Researcher: A phenylalanine on one of the target's helices stands out at this site, with several binder side chains gathered around its ring. The target is a hydrogenase maturation protease from the Parcubacteria group, possibly just one domain of it, and the binder is a nanobody.

Target sequence: MKIFIFGNPDIEEDSLPVKLMPQLKKQVPNFDFVHLDPNEEWGEIPEHFVMIDTVQGIDGVMVFNDLEKIEQTPLVSLHDFDVVANLKWLKKLGTIKKITIIGVPTGGMDVNDIAESINNILINLRM

Starting nanobody: DVQLQASGGGSVQAGGSLRLSCVASQNISDFHLLGWYRQVPGSQRERVALIADDIIHYAGSVEGRFTISRDNAKNSIYLQMNNLKPEDSAVYYCRARNTRIYWGQGTQVTVSS

The predicted pose of the binder on its target:
Amino acid sequence: MKIFIFGNPDIEEDSLPVKLMPQLKKQVPNFDFVHLDPNEEWGEIPEHFVMIDTVQGIDGVMVFNDLEKIEQTPLVSLHDFDVVANLKWLKKLGTIKKITIIGVPTGGMDVNDIAESINNILINLRM
Amino acid sequence: DVQLQASGGGSVQAGGSLRLSCVASQNISDFHLLGWYRQVPGSQRERVALIADDIIHYAGSVEGRFTISRDNAKNSIYLQMNNLKPEDSAVYYCRARNTRIYWGQGTQVTVSS
């Protein structure tokens, strides 16, 4: 199962998902973690799009099962307009049928607690 | 085989205006994401203004000064740049995206103080 990672390692508040990739790969090796650049062409996209991204306005790791729910939550947003636009378009085409967004906060949370929360979410997706 | 031709660059004094145009070789309604990027030598291209359907997004550094628009009948997108600053000097590229990404050749904008 592919898990798509968004983030820019050169921007502190947007770097955490990318910095967690090595630890996640070791702890949950049965998942295929793929770093996507929103400004490049995306390859093959599965019907269930599972992603990890930085979300502004959250205090801890949160799961959003629909793009509209994150857009309708006050003061909460995905950091990248291109990501939202691409996902909406792929869902409109029927390429994506289900989106799961694992949102990580921009800061203020222990990295090990974030990784543990993500691991528990991913294990439950497989079940 | 999608071609984008950007034009309208030039030299202006600070506080001046320019209007950039980008003409596509096919219907721009075929692309879900259209926009303008800019690049100074030695840096990566940065987003300036994007259109996704009827939603528009601007970089914070240009919001309120730049206006992106589209004309589907002319297969064109535009960037109206007002109150130009020396920091706006760059090569400006238009971009169109569906499953593929297409770039224009770029047009130079130079703003002198």

Modeller: The structures are predicted, and every verdict on binding comes from them rather than from measurement. Numbering runs sequentially along each chain, not by an antibody scheme. Each trial is compared with the parent, the best design so far.

Researcher: The binder's Thr99, in CDR3, rests against the target's Trp89. Is predicted binding diminished with Thr99 to Leu?

Modeller: No, it is about the same. Leucine also lies against Trp89 and finds no new partner, so its extra hydrophobic surface seems to add little. The parent stays.

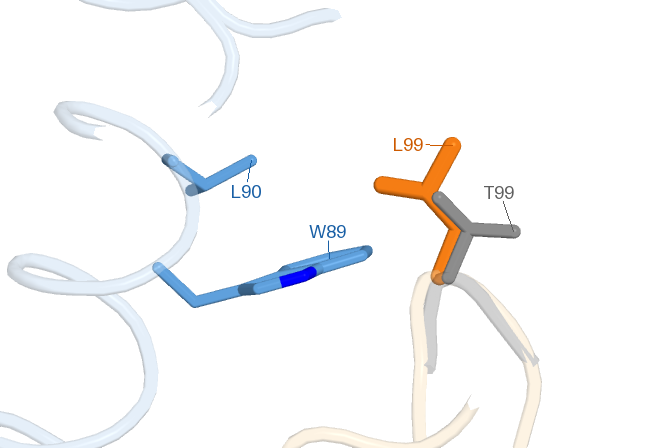
Thr99 to Leu near Trp89 and Leu90, with the old side chain gray, the new one orange and target residues blue. Here and below, any dashes link polar atoms that lie close in one sampled model; a bond that most other predictions lack is treated as absent in the text.

Researcher: His32 in CDR1 hydrogen-bonds to the target's Asn86 and touches Trp89. Arg97 in CDR3 touches Asn86 and hydrogen-bonds to the backbone of Pro38 and Glu40. Suppose His32 to Leu and Arg97 to Tyr were present. Would the predicted binder be poorer?

Modeller: Yes, far poorer, with no reliable placement on the target. Leucine cannot make histidine's hydrogen bond, and tyrosine lacks arginine's multiple donors. Either loss could be responsible, and neither mutation is kept.

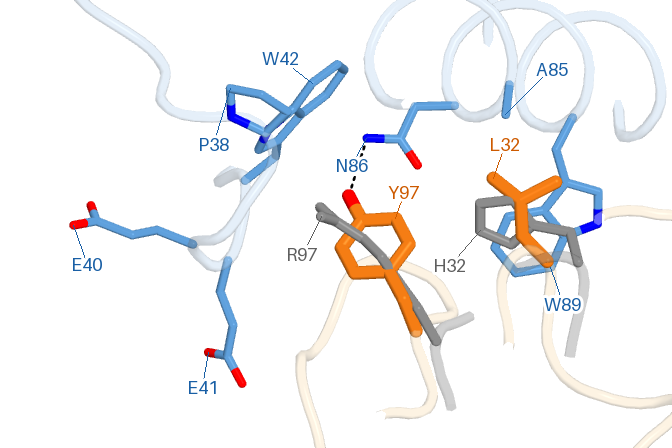
His32 to Leu and Arg97 to Tyr, with target residues including Pro38, Glu40, Asn86 and Trp89.

Researcher: Arg100 in CDR3 lies against the target's Glu41 and forms a salt bridge with it. Summarise the predicted consequence of Arg100 to His.

Modeller: Essentially unaltered binding. Histidine stays against Glu41 and makes a hydrogen bond instead, which suggests that a full positive charge is dispensable here. The parent keeps arginine.

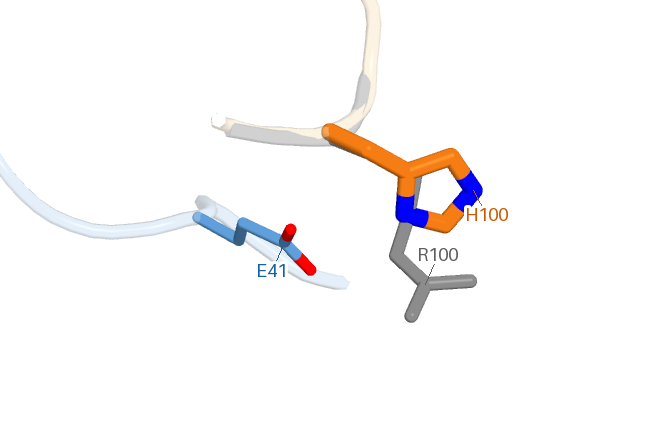
Arg100 to His beside the target's Glu41.

Researcher: Leu50 in CDR2 contacts that phenylalanine, the target's Phe81. Would Leu50 to Pro likely compromise the binder's hold?

Modeller: Unlikely; the predicted hold stays about the same. Proline's ring still meets Phe81, so leucine's particular shape appears unnecessary. With no gain, the parent is unchanged.

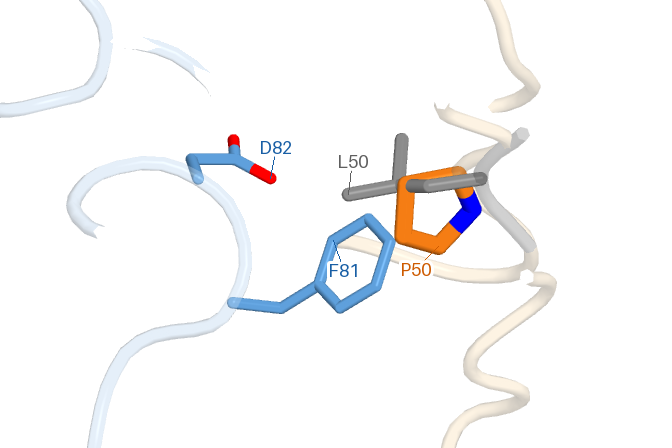
Leu50 to Pro near the target's Phe81 and Asp82.

Researcher: Back to Thr99 and its contact with the target's Trp89. Is predicted binding worse or better with Thr99 to Trp?

Modeller: Better. Tryptophan keeps the Trp89 contact and also reaches the target's Leu90. Its broad ring probably covers more of this hydrophobic helical patch than threonine or leucine can. Trp99 joins the parent.

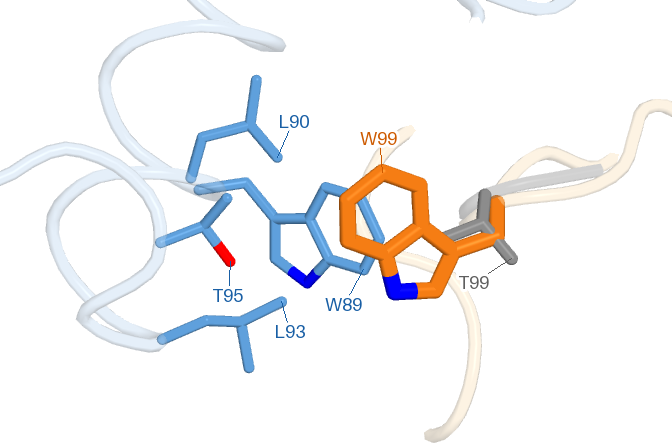
Thr99 to Trp among the target's Trp89, Leu90, Leu93 and Thr95.

Researcher: Ala52 in CDR2 sits against the target's Phe81. Sort Ala52 to Ile by its prediction: stronger binder, weaker binder or no change.

Modeller: Much weaker binder; the complex can no longer be modelled with confidence. A methyl group may be all that fits beside the ring, so branched isoleucine would crowd it. Alanine stays.

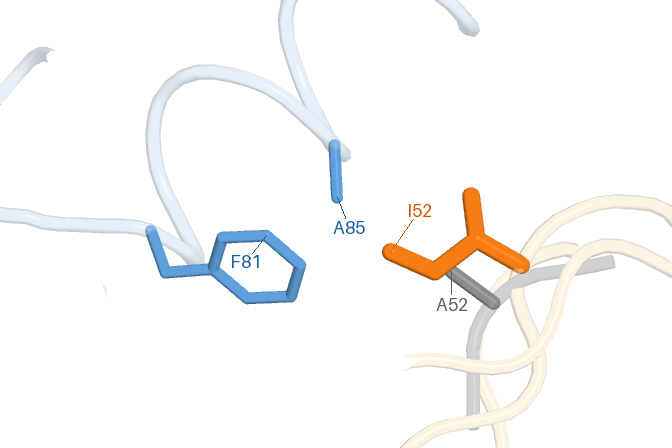
Ala52 to Ile near the target's Phe81 and Ala85.

Researcher: Arg97 hydrogen-bonds to the target's backbone at Pro38 and Glu40. Is predicted binding diminished with Arg97 to Gln?

Modeller: Yes, diminished. Glutamine bonds to the target's Asn86 instead. The binder's Arg47 gains contact with the target's Asp80 and Asp82, and its Leu50 with Asp82, while its Arg100 no longer lies against Glu41. The shorter, neutral side chain apparently cannot replace arginine's grip on the loop, so it is dropped.

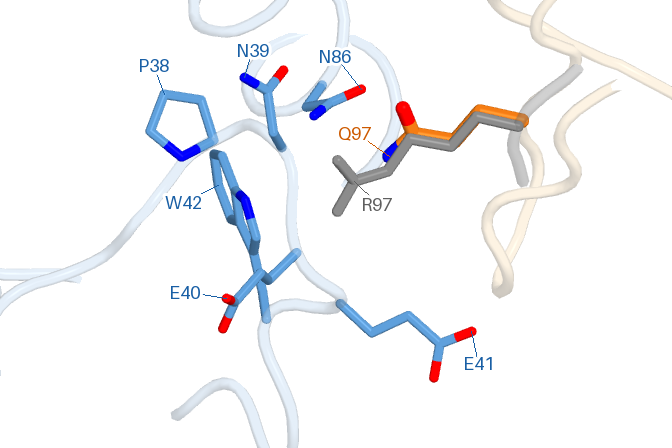
Arg97 to Gln, with target residues including Pro38, Glu40 and Asn86.

Researcher: Leu33 in CDR1 touches the target's Phe81 and Asp82. Suppose Leu33 to Val were present. Would you expect a poorer binder?

Modeller: Yes, a poorer one in the prediction. Valine only grazes Phe81, Asp82, Ala85 and Asn86, although the binder's His32 picks up contact with Ala85. Valine is probably too short to fill the space against the helix, and leucine remains.

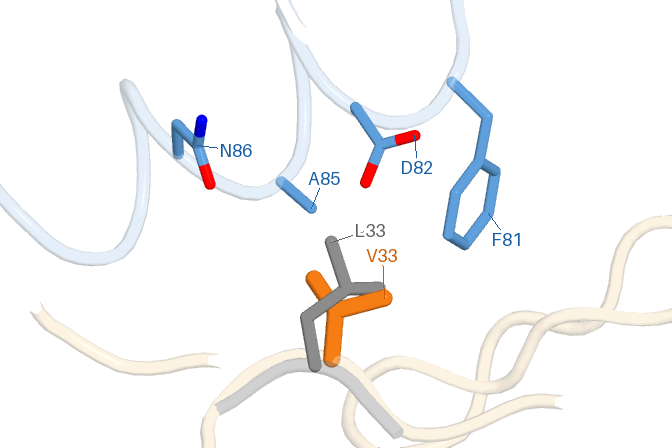
Leu33 to Val facing the target's Phe81, Asp82, Ala85 and Asn86.

Researcher: His57 in CDR2 contacts the target's Phe81. Ile101 in CDR3 lies against Glu40 and Glu41, its backbone hydrogen-bonded to Glu41. Summarise the predicted consequence of His57 to Phe with Ile101 to His.

Modeller: Greatly reduced binding, with no dependable docked arrangement. Phenylalanine removes histidine's polar atoms, while a ring at 101 might disturb the close fit to the target's loop. The effects cannot be separated, and both mutations are discarded.

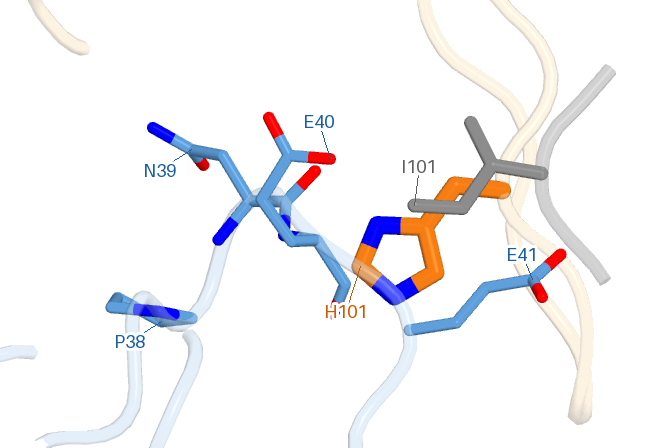
Ile101 to His beside the target's Pro38, Asn39, Glu40 and Glu41.

Researcher: Leu33 meets the target's Phe81 and Asp82, and Arg100 rests on Glu41. Would Leu33 to His with Arg100 to Trp likely compromise the hold?

Modeller: Yes, the predicted hold is far weaker, and the binder's position becomes uncertain. A polar ring may fit leucine's space badly, or tryptophan may be too bulky beside Glu41. The parent stands.

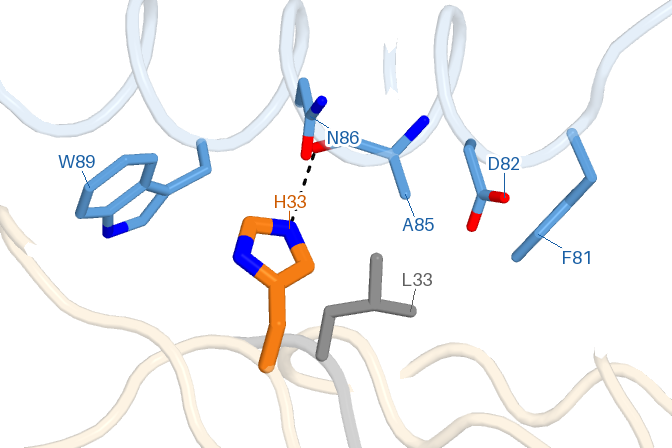
Leu33 to His, with target residues including Phe81, Asp82 and Ala85.

Researcher: Arg97 bonds to the target's backbone at Pro38 and Glu40, and Ile101 contacts Glu40 and Glu41. Is predicted binding worse or better with Arg97 to Leu and Ile101 to Val?

Modeller: Far worse, and no convincing complex emerges. Leucine's side chain cannot hydrogen-bond, which fits the earlier cost of replacing Arg97, but the smaller valine may contribute too. Neither is carried forward.

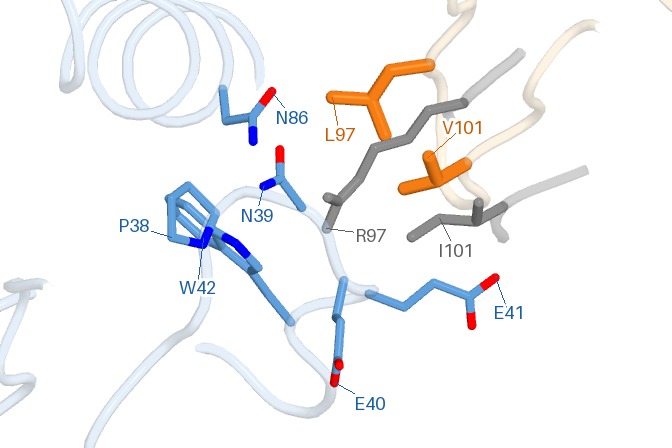
Arg97 to Leu and Ile101 to Val, with target residues including Pro38, Glu40 and Glu41.

Researcher: Leu50 and Ile55, both in CDR2, touch the target's Phe81. Sort Leu50 to Glu with Ile55 to Arg: predicted stronger, weaker or no change?

Modeller: Stronger binder, and both mutations enter the parent. Each still touches Phe81, presumably through its hydrocarbon stem. Yet Glu50 lies near the target's Asp82 and Arg55 near its Lys88, both like-charge pairings that would normally repel. The contacts don't explain the gain, and neither mutation can be credited alone.

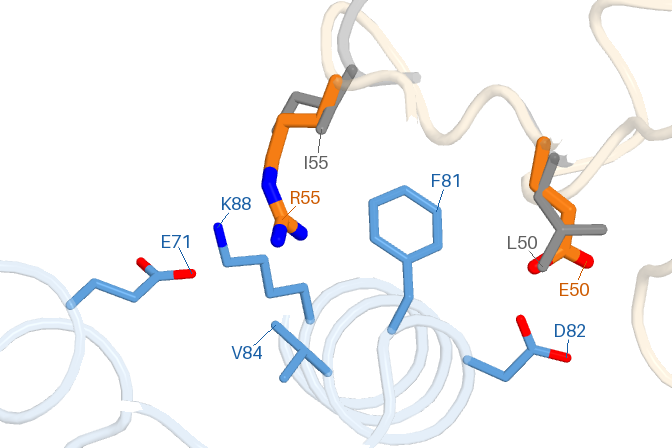
Leu50 to Glu and Ile55 to Arg, with target residues including Phe81, Asp82 and Lys88.

Researcher: His57 still lies against the target's Phe81. Is predicted binding diminished with His57 to Tyr?

Modeller: No, it is about the same. Tyrosine keeps that contact, so either ring seems to serve. This hints that Ile101 to His was the trouble in the earlier pair, though tyrosine is not phenylalanine and the parent has changed. His57 stays.

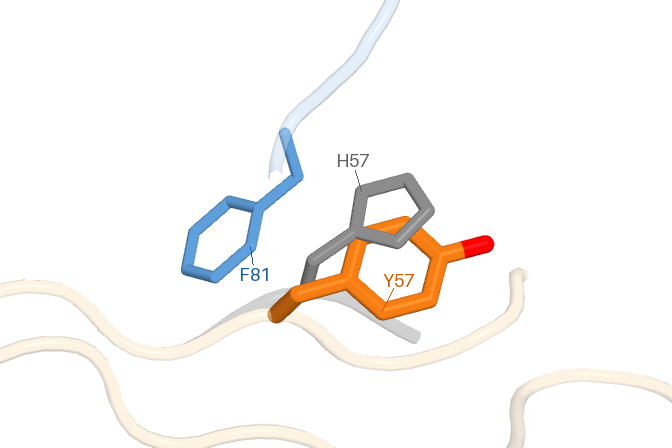
His57 to Tyr beside the target's Phe81.

Researcher: Leu33 now touches the target's Phe81, Asp82 and Ala85, while Arg97 holds the backbone of Pro38 and Glu40. Suppose Leu33 to Tyr and Arg97 to Ser were present. Would the predicted binder be poorer?

Modeller: Yes, much poorer, without a trustworthy binding position. Tyrosine may overfill the space at the helix, and serine is probably too short to reach the loop. Either could account for it; both are dropped.

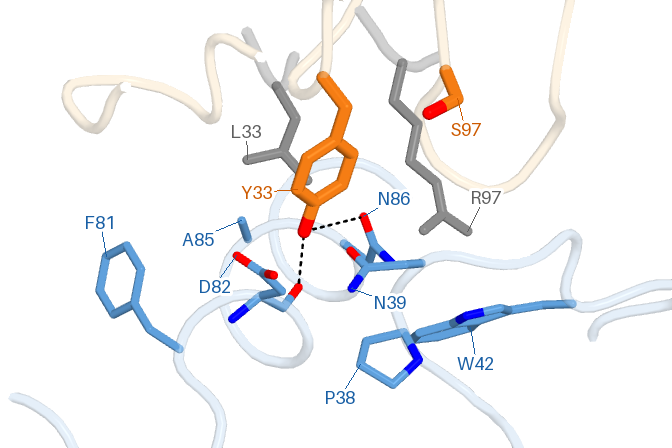
Leu33 to Tyr and Arg97 to Ser, with target residues including Pro38, Phe81, Asp82 and Ala85.

Researcher: Leu33 has those same helix contacts, and Arg100 forms a salt bridge with the target's Glu41. Summarise the predicted consequence of Leu33 to Val with Arg100 to Met.

Modeller: Sharply reduced binding, and the docking is unresolved. Valine alone hurt an earlier parent. Methionine may add to that because, unlike arginine or histidine, it offers Glu41 no hydrogen-bond donor, but its effect is not isolated. The parent is retained.

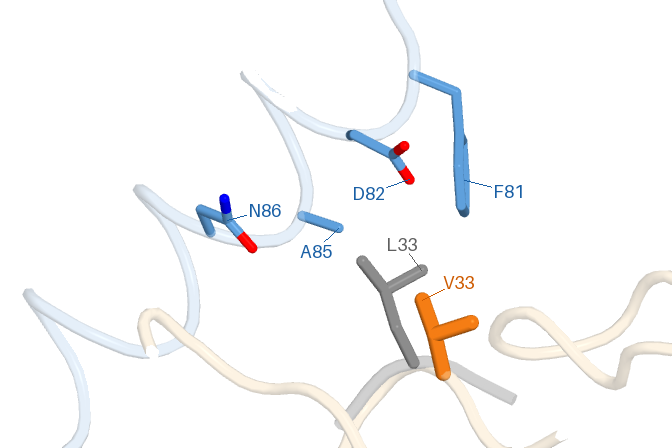
Leu33 to Val near the target's Phe81, Asp82, Ala85 and Asn86.

Researcher: Would Leu33 to Arg alone, replacing leucine against the target's Phe81, Asp82 and Ala85, likely compromise the hold?

Modeller: Yes, severely in the prediction, which yields no credible complex. Asp82 might seem to invite a positive charge, but the binder's Arg47 and Arg95 already pair with it. A long, charged side chain probably fits poorly where leucine sits snugly, so leucine stays.

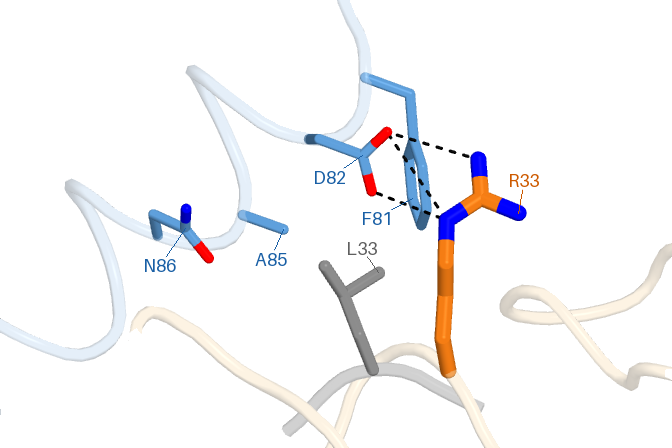
Leu33 to Arg facing the target's Phe81, Asp82, Ala85 and Asn86.

Researcher: Ile56 in CDR2 only brushes the target's Phe81. Is predicted binding worse or better with Ile56 to Thr?

Modeller: Better, and Thr56 joins the parent. Threonine is just as marginal to Phe81, so the contacts offer no explanation. A smaller, polar side chain might suit the binder's own local structure, but that is conjecture.

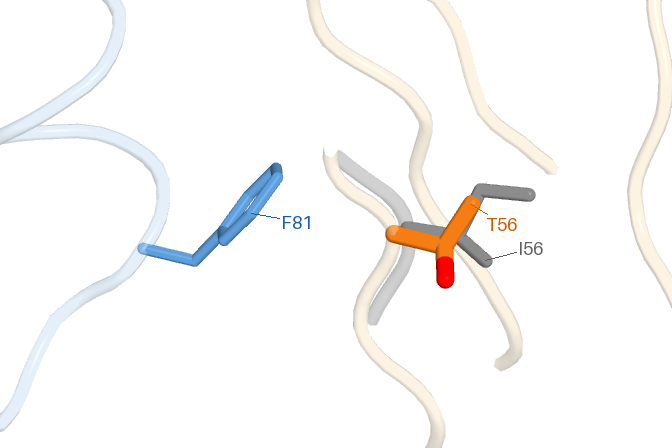
Ile56 to Thr near the target's Phe81.

Researcher: Arg95 in CDR3 hydrogen-bonds to the backbone of the target's Asn39 and forms a salt bridge with Asp82. Sort Arg95 to Thr: predicted stronger, weaker or no change?

Modeller: Weaker binder. Threonine makes no consistent contact with the target. It probably lacks both the reach and the charge to link the loop and the helix, so arginine is kept.

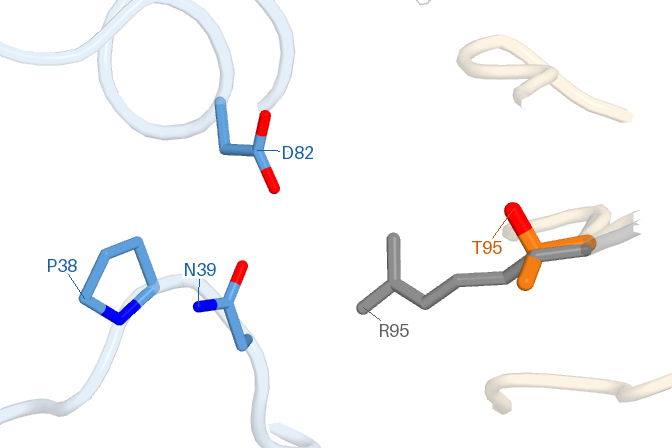
Arg95 to Thr near the target's Pro38, Asn39 and Asp82.

Researcher: Which design comes out best overall?

Modeller: The one carrying Leu50 to Glu, Ile55 to Arg, Ile56 to Thr and Thr99 to Trp. It is predicted to bind far better than the start, though confidence in its interface is moderate.

Final nanobody: DVQLQASGGGSVQAGGSLRLSCVASQNISDFHLLGWYRQVPGSQRERVAEIADDRTHYAGSVEGRFTISRDNAKNSIYLQMNNLKPEDSAVYYCRARNWRIYWGQGTQVTVSS

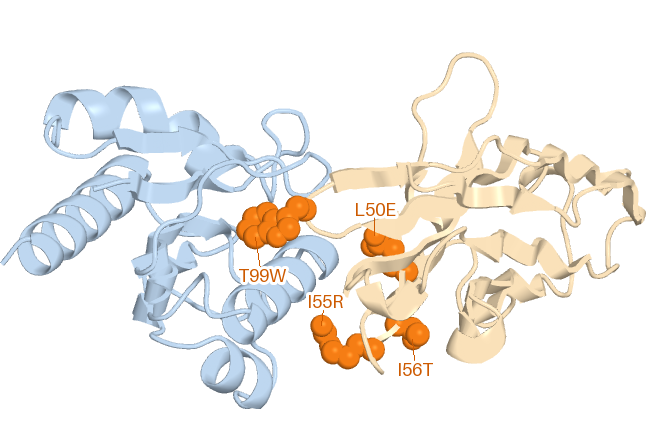
The final complex, with the target pale blue, the binder pale orange and side chains that differ from the start as orange spheres.

Researcher: What does this target want from a binder?

Modeller: The predictions favor long, positively charged donors facing its loop and acidic residues. The binder's Arg97 holds the backbone at Pro38 and Glu40, and Arg95 links Asn39 to Asp82. Arg47, in the framework, pairs with Asp80 and Asp82 but is never varied. Beside the target's Glu41, arginine or histidine serves at binder position 100, with Ile101 lying along the loop.

They also favor a large aromatic at binder position 99, where tryptophan covers the target's Trp89, Leu90 and, in the final design, Leu93. Around the target's Phe81, they favor leucine at binder position 33, small alanine at 52, and histidine or tyrosine at 57. Glu50 with Arg55, and Thr56, are favored for unclear reasons.

The mutations to avoid, by these predictions, are those that add bulk at 52, shorten or charge the side chain at 33, or give up the arginines at 95 and 97.